# Refining a nanobody against a glutaredoxin domain-containing protein

The target is a glutaredoxin domain-containing protein from *Candidatus* Methanosuratincola.

Target sequence: MKIEFFTSETCANCKMLKKHLRAVLGEIGEDYDKVVLEKSIENSEVLAELLMLNIDSVPIIRIGEDIFGWEKLKDRASLKKILMDHKNDFR

Starting nanobody, numbered sequentially like the target: QVQLVESGGGLVRPGGSLRLSCAASGSSISDYSVGWYRQAPGKQRELVARIFTDGVIVYADSVKGRFTISRDNAKNAVYLQMNSLKPEDTAVYYCNAIRSAIPGGNYWGQGTQVTVSS

The two are predicted to dock like this:
Amino acid sequence: MKIEFFTSETCANCKMLKKHLRAVLGEIGEDYDKVVLEKSIENSEVLAELLMLNIDSVPIIRIGEDIFGWEKLKDRASLKKILMDHKNDFR
Amino acid sequence: QVQLVESGGGLVRPGGSLRLSCAASGSSISDYSVGWYRQAPGKQRELVARIFTDGVIVYADSVKGRFTISRDNAKNAVYLQMNSLKPEDTAVYYCNAIRSAIPGGNYWGQGTQVTVSS
């Protein structure tokens, strides 16, 4: 199961999250490039998926059925806890 | 909940311009991700442009460079400026608003007809 990262090319918070996500994954022994699936909303199928989830902003992280928005993702400690809690689900 | 009313459609020649308005009532439009969709006869409804609550904007490839979506919170409205119109832009245009804080918070207007014909 991969970490789905809904992102946009013009999204400043998304760029910030990418840097933090890569760093925190490294701290917990995971490789961003192996466990993260970036899903750009500039792709129409990705955008449709996001809108069917009734989501009105980016960035979004989805791990299994759990969905996390910027308010939980912007804090580094919160991000690390989310990733640690789901570590056995990455592959 | 929000109610949406589209306006500004009409008949225009190829190369012309139109500005569509999506007026919101019942809620502040600033709380919503707002998109324009279009549906031509016999075709599926397709996204044209969307502006998210954080200001991120997405366009369909077929309209990039010709159409501009904008939000005016003071007027509680979203606009679609359509330039360099082509016959293939002919469709009914719908405004859509989504608010993730509301379960089932996905609202549609009734649409406005745009016809591009010589």

All structures and binding effects here are computed rather than measured, and may be mistaken.

## F52M and T53V

The prediction for the F52M, T53V candidate is unfavorable. In the parent sequence, the CDR2 residue F52 lies against target I41, L47, L50, L51, D56 and S57, whereas methionine reaches only D56 and S57. Valine at 53 keeps the backbone-to-backbone hydrogen bond with target D56 but loses threonine's additional bond. Either loss could matter.

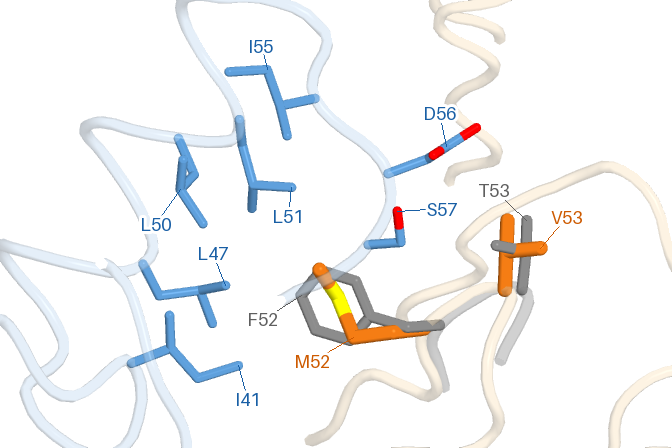
F52M and T53V near target I41, L47, L50, L51 and D56, with old side chains gray, new ones orange and target residues blue. Each close-up shows one of several predicted models, with close polar atoms joined by dashes; the discussion ignores those that don't recur across predictions.

## S33R and G105Q

According to the prediction, S33R with G105Q makes the binder much worse at holding the target. S33 in CDR1 rests against target D56, and G105 in CDR3 grazes target N54. Both replacements are far bulkier, so crowding is plausible, but the candidate has no reliable placement to inspect.

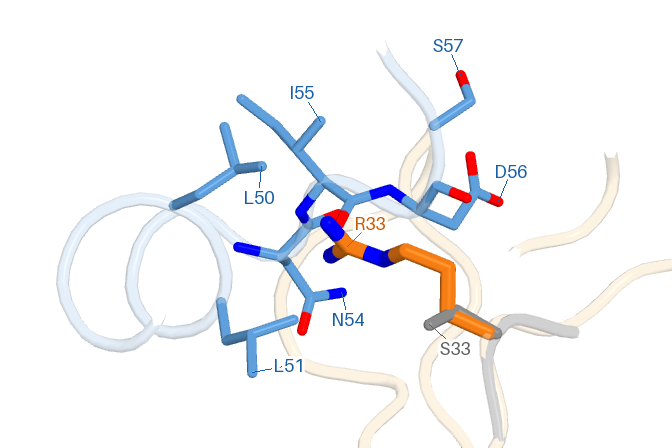
S33R overlaid on the parent pose, near target N54, I55 and D56.

## S33T and R99Q

The modeled complex suggests that S33T with R99Q loosens binding. T33 still meets target D56, and Q99 in CDR3 brushes target N54 and D56 as arginine did. Elsewhere, binder F52 loses touch with target L51. The extra methyl group may nudge the interface, or removing a positive charge near D56 may cost some attraction.

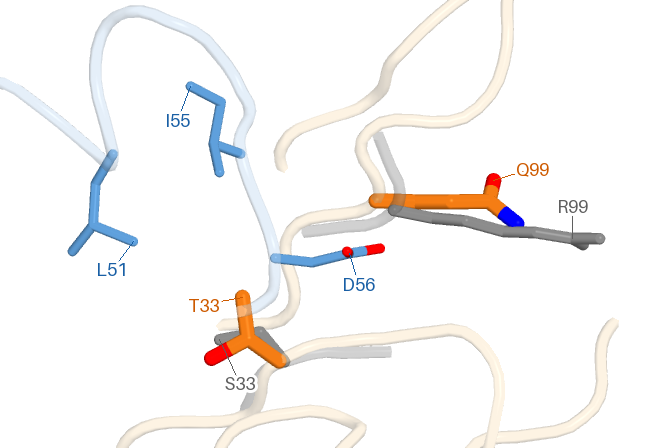
S33T and R99Q with target L51, I55 and D56.

## I98T and I102V

With I98T and I102V, predicted affinity falls far below that of the parent sequence. In CDR3, I98 leans on target N54, while I102 only skims it. Both mutations remove nonpolar surface, which may leave the loop less well supported, although the resulting pose is too uncertain to tell.

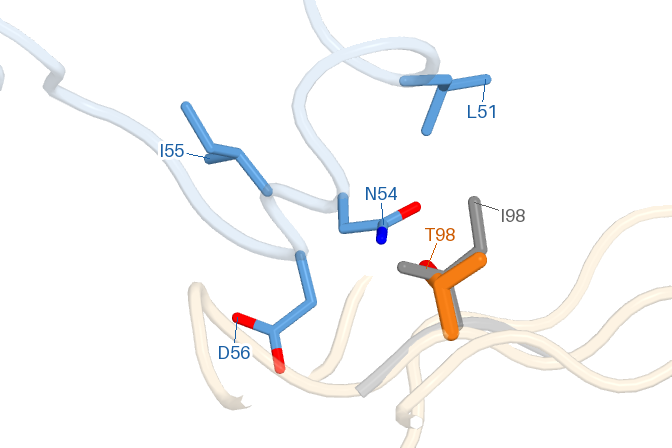
I98T near target L51, N54, I55 and D56.

## T53E and G105D

When T53E and G105D are applied, the hold on the target should weaken sharply. No dependable pose emerges. In the parent sequence, T53 hydrogen-bonds to target D56 and G105 lies near target N54. Adding negative charges around an aspartate could be repulsive.

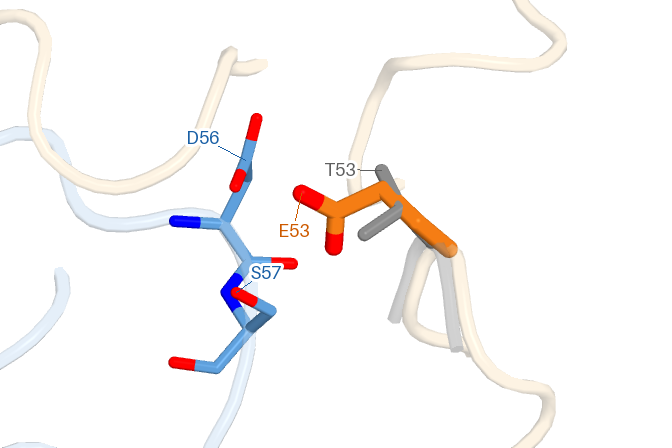
T53E overlaid on the parent pose, beside target D56 and S57.

## G104D

The computed verdict on G104D is detrimental. G104 in CDR3 makes no consistent contact with the target, and the candidate's pose is uncertain, so contacts do not explain the result. The loop may need glycine's flexibility or tolerate the charge poorly.

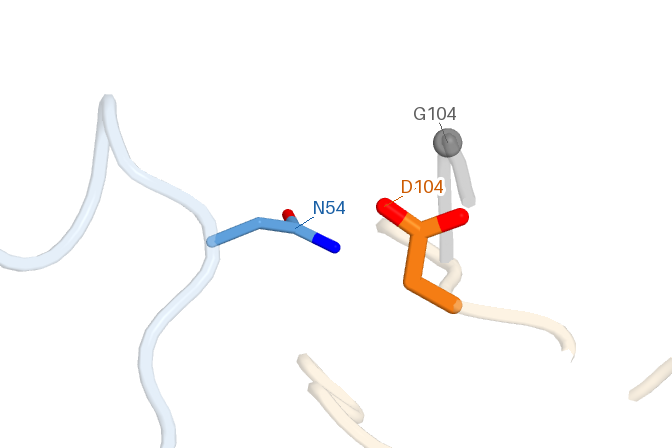
G104D overlaid on the parent pose, with target N54.

## T53V and V58W

T53V with V58W is predicted to give the binder a better hold on the target. Binder V58 in CDR2 packs against target I41 and L47. Tryptophan keeps the L47 contact and hydrogen-bonds to the I41 backbone, something valine's side chain cannot do. V53 retains its backbone bond to target D56, and S100 in CDR3 gains bonds to the backbone of target N54 and D56.

Tryptophan is an appealing explanation, but neither mutation is tested alone. Both enter the parent sequence.

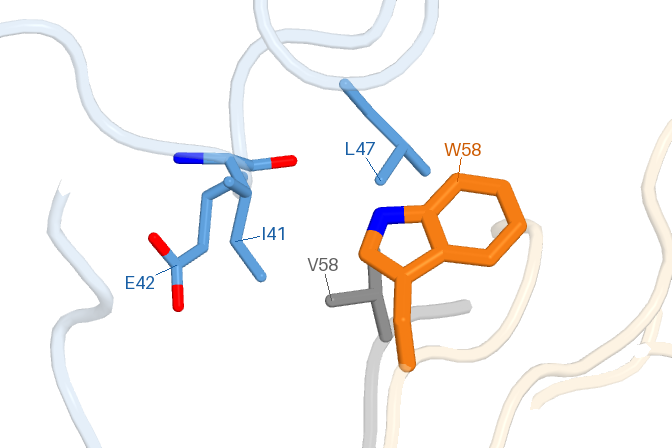
V58W beside target I41, E42 and L47.

## F52N

Modeling suggests that F52N loosens binding severely. The parent's phenyl ring covers target I41, L47 and L50 and adjoins D56 and S57. Asparagine is small and polar, probably a poor partner for that largely hydrophobic patch, and the candidate finds no convincing pose.

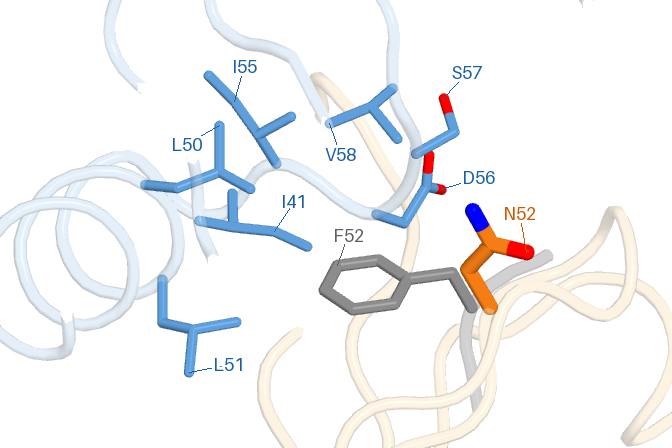
F52N overlaid on the parent pose, among target I41, L50, D56 and S57.

## I102R

With I102R, predicted affinity stays about the same. Isoleucine only grazes target N54, and arginine makes no lasting contact. Tolerance of so different a side chain suggests that this position is peripheral. The parent sequence keeps I102.

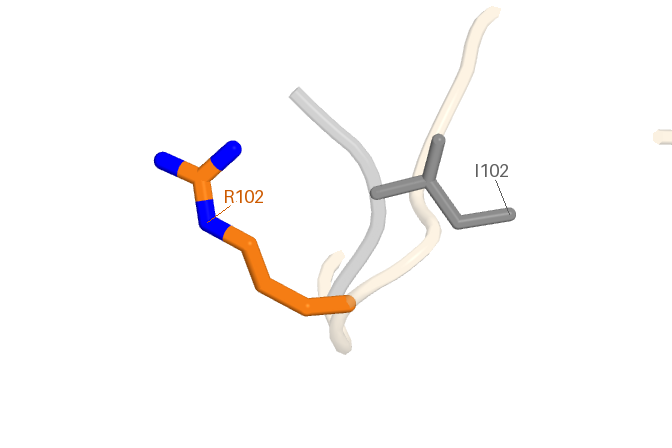
I102R, with no target residue close enough to be drawn.

## D54H

With D54H in place, binding is expected to strengthen. Binder D54 in CDR2 hydrogen-bonds to the backbone of target V58, while histidine only brushes target N13 and S57. The contacts therefore do not account for the gain. One possibility is that holding a negative charge at this interface costs more than the bond repays. H54 is carried forward.

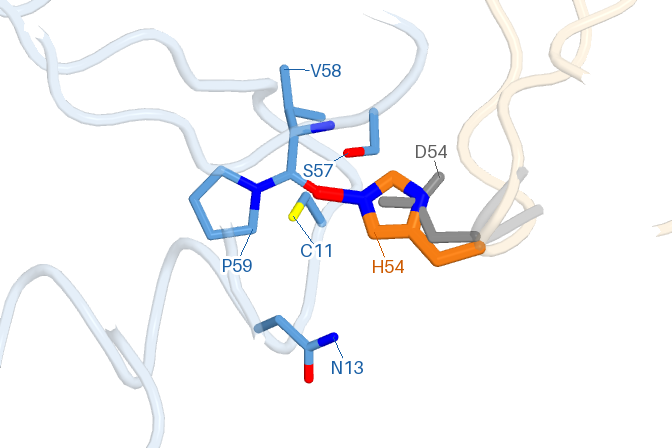
D54H near target N13, S57 and V58.

## R50Q

R50Q is judged strongly detrimental in the prediction. Both arginine and glutamine at this CDR2 position pack against target L51, so no lost contact explains the drop. Arginine's reach or charge may matter, showing that a retained contact need not be an equivalent one.

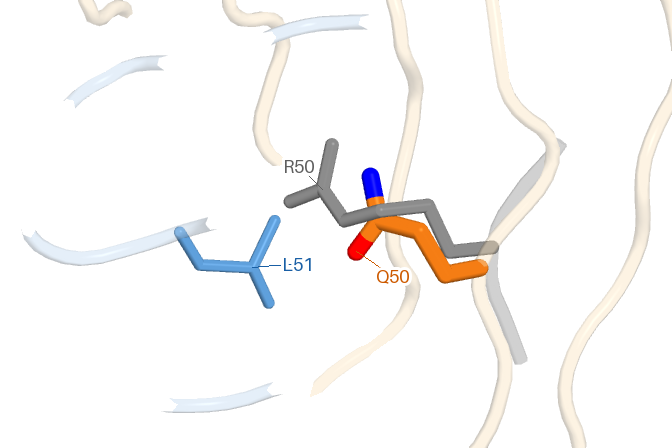
R50Q beside target L51.

## R50P and I98P

According to the prediction, R50P with I98P leaves the binder far less able to hold the target. The parent's R50 meets target L51, and its I98 meets target N54 and D56. Proline restricts the backbone and lacks an amide hydrogen, so either mutation could distort a binding loop. The candidate has no trustworthy pose.

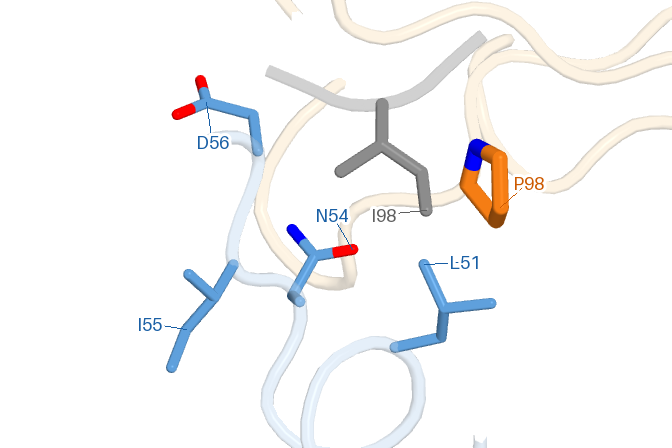
I98P overlaid on the parent pose, near target N54 and D56.

## S33Y and H54Y

The model indicates that S33Y with H54Y greatly loosens binding and leaves the pose unresolved. S33 sits directly against target D56, where a tyrosine ring may not fit. H54 only skims target N13 and S57, making position 33 the likelier problem, though the pairing cannot prove it.

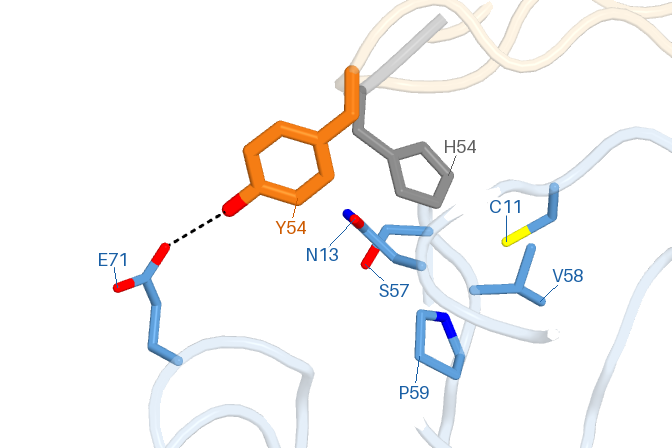
H54Y near target C11, N13, S57 and V58.

## F52I

Under F52I, predicted affinity is greatly diminished, with no reliable pose. Isoleucine is hydrophobic, but shorter than phenylalanine and branched near the backbone. Taken with the methionine and asparagine candidates, this suggests that spanning target I41, L50, D56 and S57 takes a broad, flat ring as well as nonpolar character.

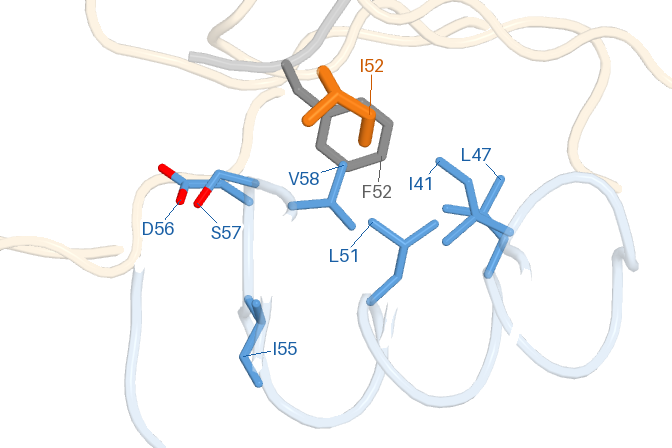
F52I among target I41, L47, D56 and S57.

## S100P

When S100P is applied, binding should become much weaker. Binder S100 hydrogen-bonds to the backbone of target N54 and D56, and engages D56 through both its own backbone and its hydroxyl. Proline has neither a hydroxyl nor an amide hydrogen to donate, which probably explains why the pose becomes uncertain.

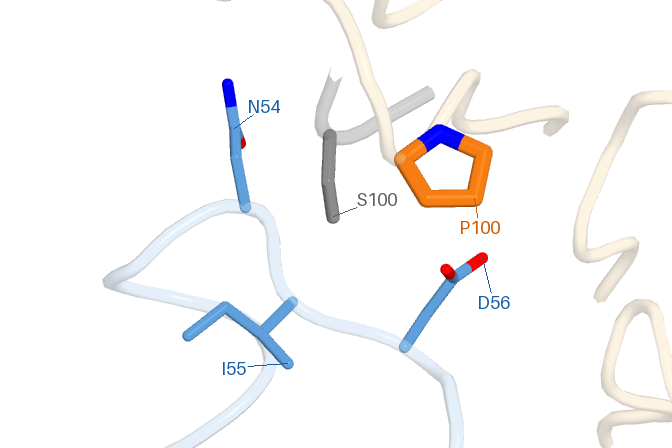
S100P beside target N54, I55 and D56.

## I29V and H54G

The computed verdict on I29V with H54G is beneficial. Neither isoleucine nor valine at 29 in CDR1 touches the target consistently, and glycine gives up histidine's faint contacts with target N13 and S57. No contact at either position explains the gain. Glycine may ease the CDR2 turn, or valine may settle CDR1. Both join the parent sequence.

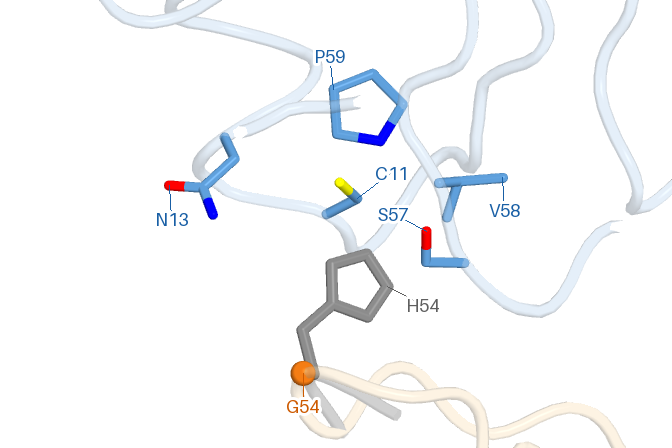
H54G near target N13, S57 and V58.

## S33R and S100T

S33R with S100T is predicted to make the binder much poorer at holding the target, and its placement is doubtful. Both parent serines contact target D56. Threonine keeps a hydroxyl, but its methyl group could disturb the hydrogen bonds at 100. Since S33R also appears in an earlier unfavorable pair, threonine's own effect remains unknown.

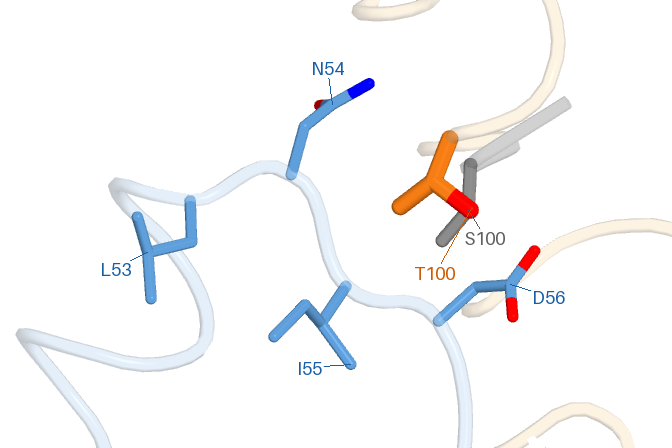
S100T overlaid on the parent pose, beside target N54 and D56.

## S33K and V56I

The modeling suggests that S33K with V56I loosens binding drastically, leaving no credible pose. Lysine might seem a natural partner for target D56, but may be too long for the space S33 occupies. Binder V56 in CDR2 packs against target C11 and V58, where isoleucine could also crowd the fit.

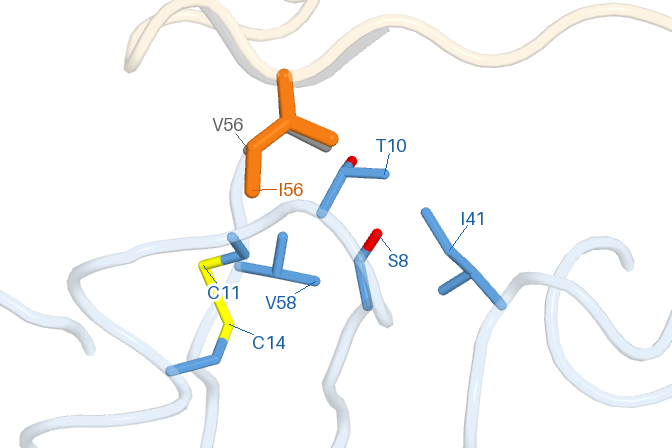
V56I overlaid on the parent pose, near target C11, I41 and V58.

## S33G and R50K

With S33G and R50K, predicted affinity drops steeply. G33 hardly reaches target D56, K50 still meets target L51, and binder F52 loses its contact with target L50. Lysine preserves the positive charge, so charge at 50 does not rescue this pair. Losing serine's packing or arginine's shape could each unsettle the phenyl ring.

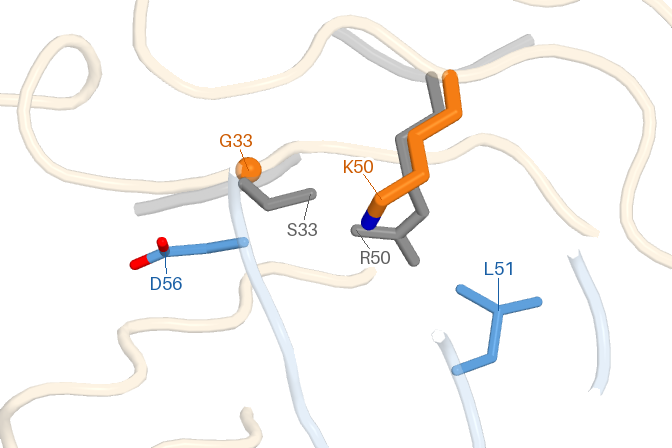
R50K and S33G with target L51 and D56.

## The resulting design

The best design comes from the I29V, H54G candidate and differs from the start by I29V, T53V, D54G and V58W. It is predicted to bind far better than the starting nanobody, with a confidently modeled interface.

Final sequence: QVQLVESGGGLVRPGGSLRLSCAASGSSVSDYSVGWYRQAPGKQRELVARIFVGGVIWYADSVKGRFTISRDNAKNAVYLQMNSLKPEDTAVYYCNAIRSAIPGGNYWGQGTQVTVSS

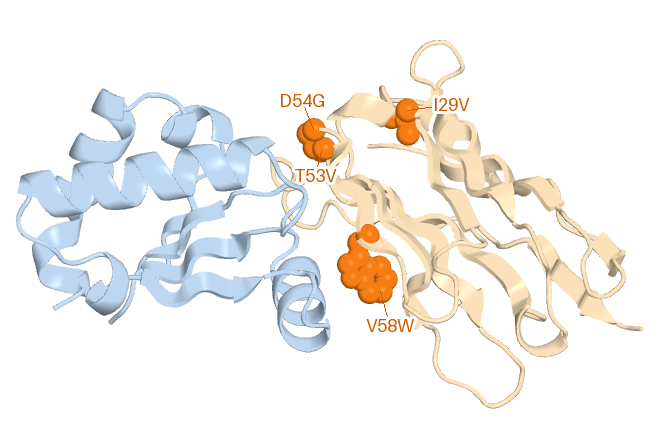
The whole final complex, with the target pale blue, the binder pale orange and the side chains that differ from the start as orange spheres.

## What this target wants from a binder

The predictions favor nonpolar cover for target I41 and the helical residues L47, L50 and L51. Binder F52 is central, and calls for its aromatic ring. Arginine is preferred at 50, against target L51. Binder W58 offers a large ring and a hydrogen bond to the target I41 backbone, and shares target L47 with the binder's own framework L47. Binder V56 supplies a compact contact with target C11 and V58.

Around target N54 and D56, the predictions favor close-fitting residues and hydrogen bonds. Serine suits binder positions 33 and 100, with I98 packing alongside, while the backbones of binder V53 and G105 bond to target D56 and N54, respectively. Every replacement of S33 fares worse, although always with a second mutation. At binder 54, histidine is preferred to aspartate, and the best design carries glycine; position 102 tolerates arginine.

The modeled results argue against replacing F52 or R50, adding bulk at 33, putting proline at 100, or introducing acidic residues at 104 or at 53 and 105 together.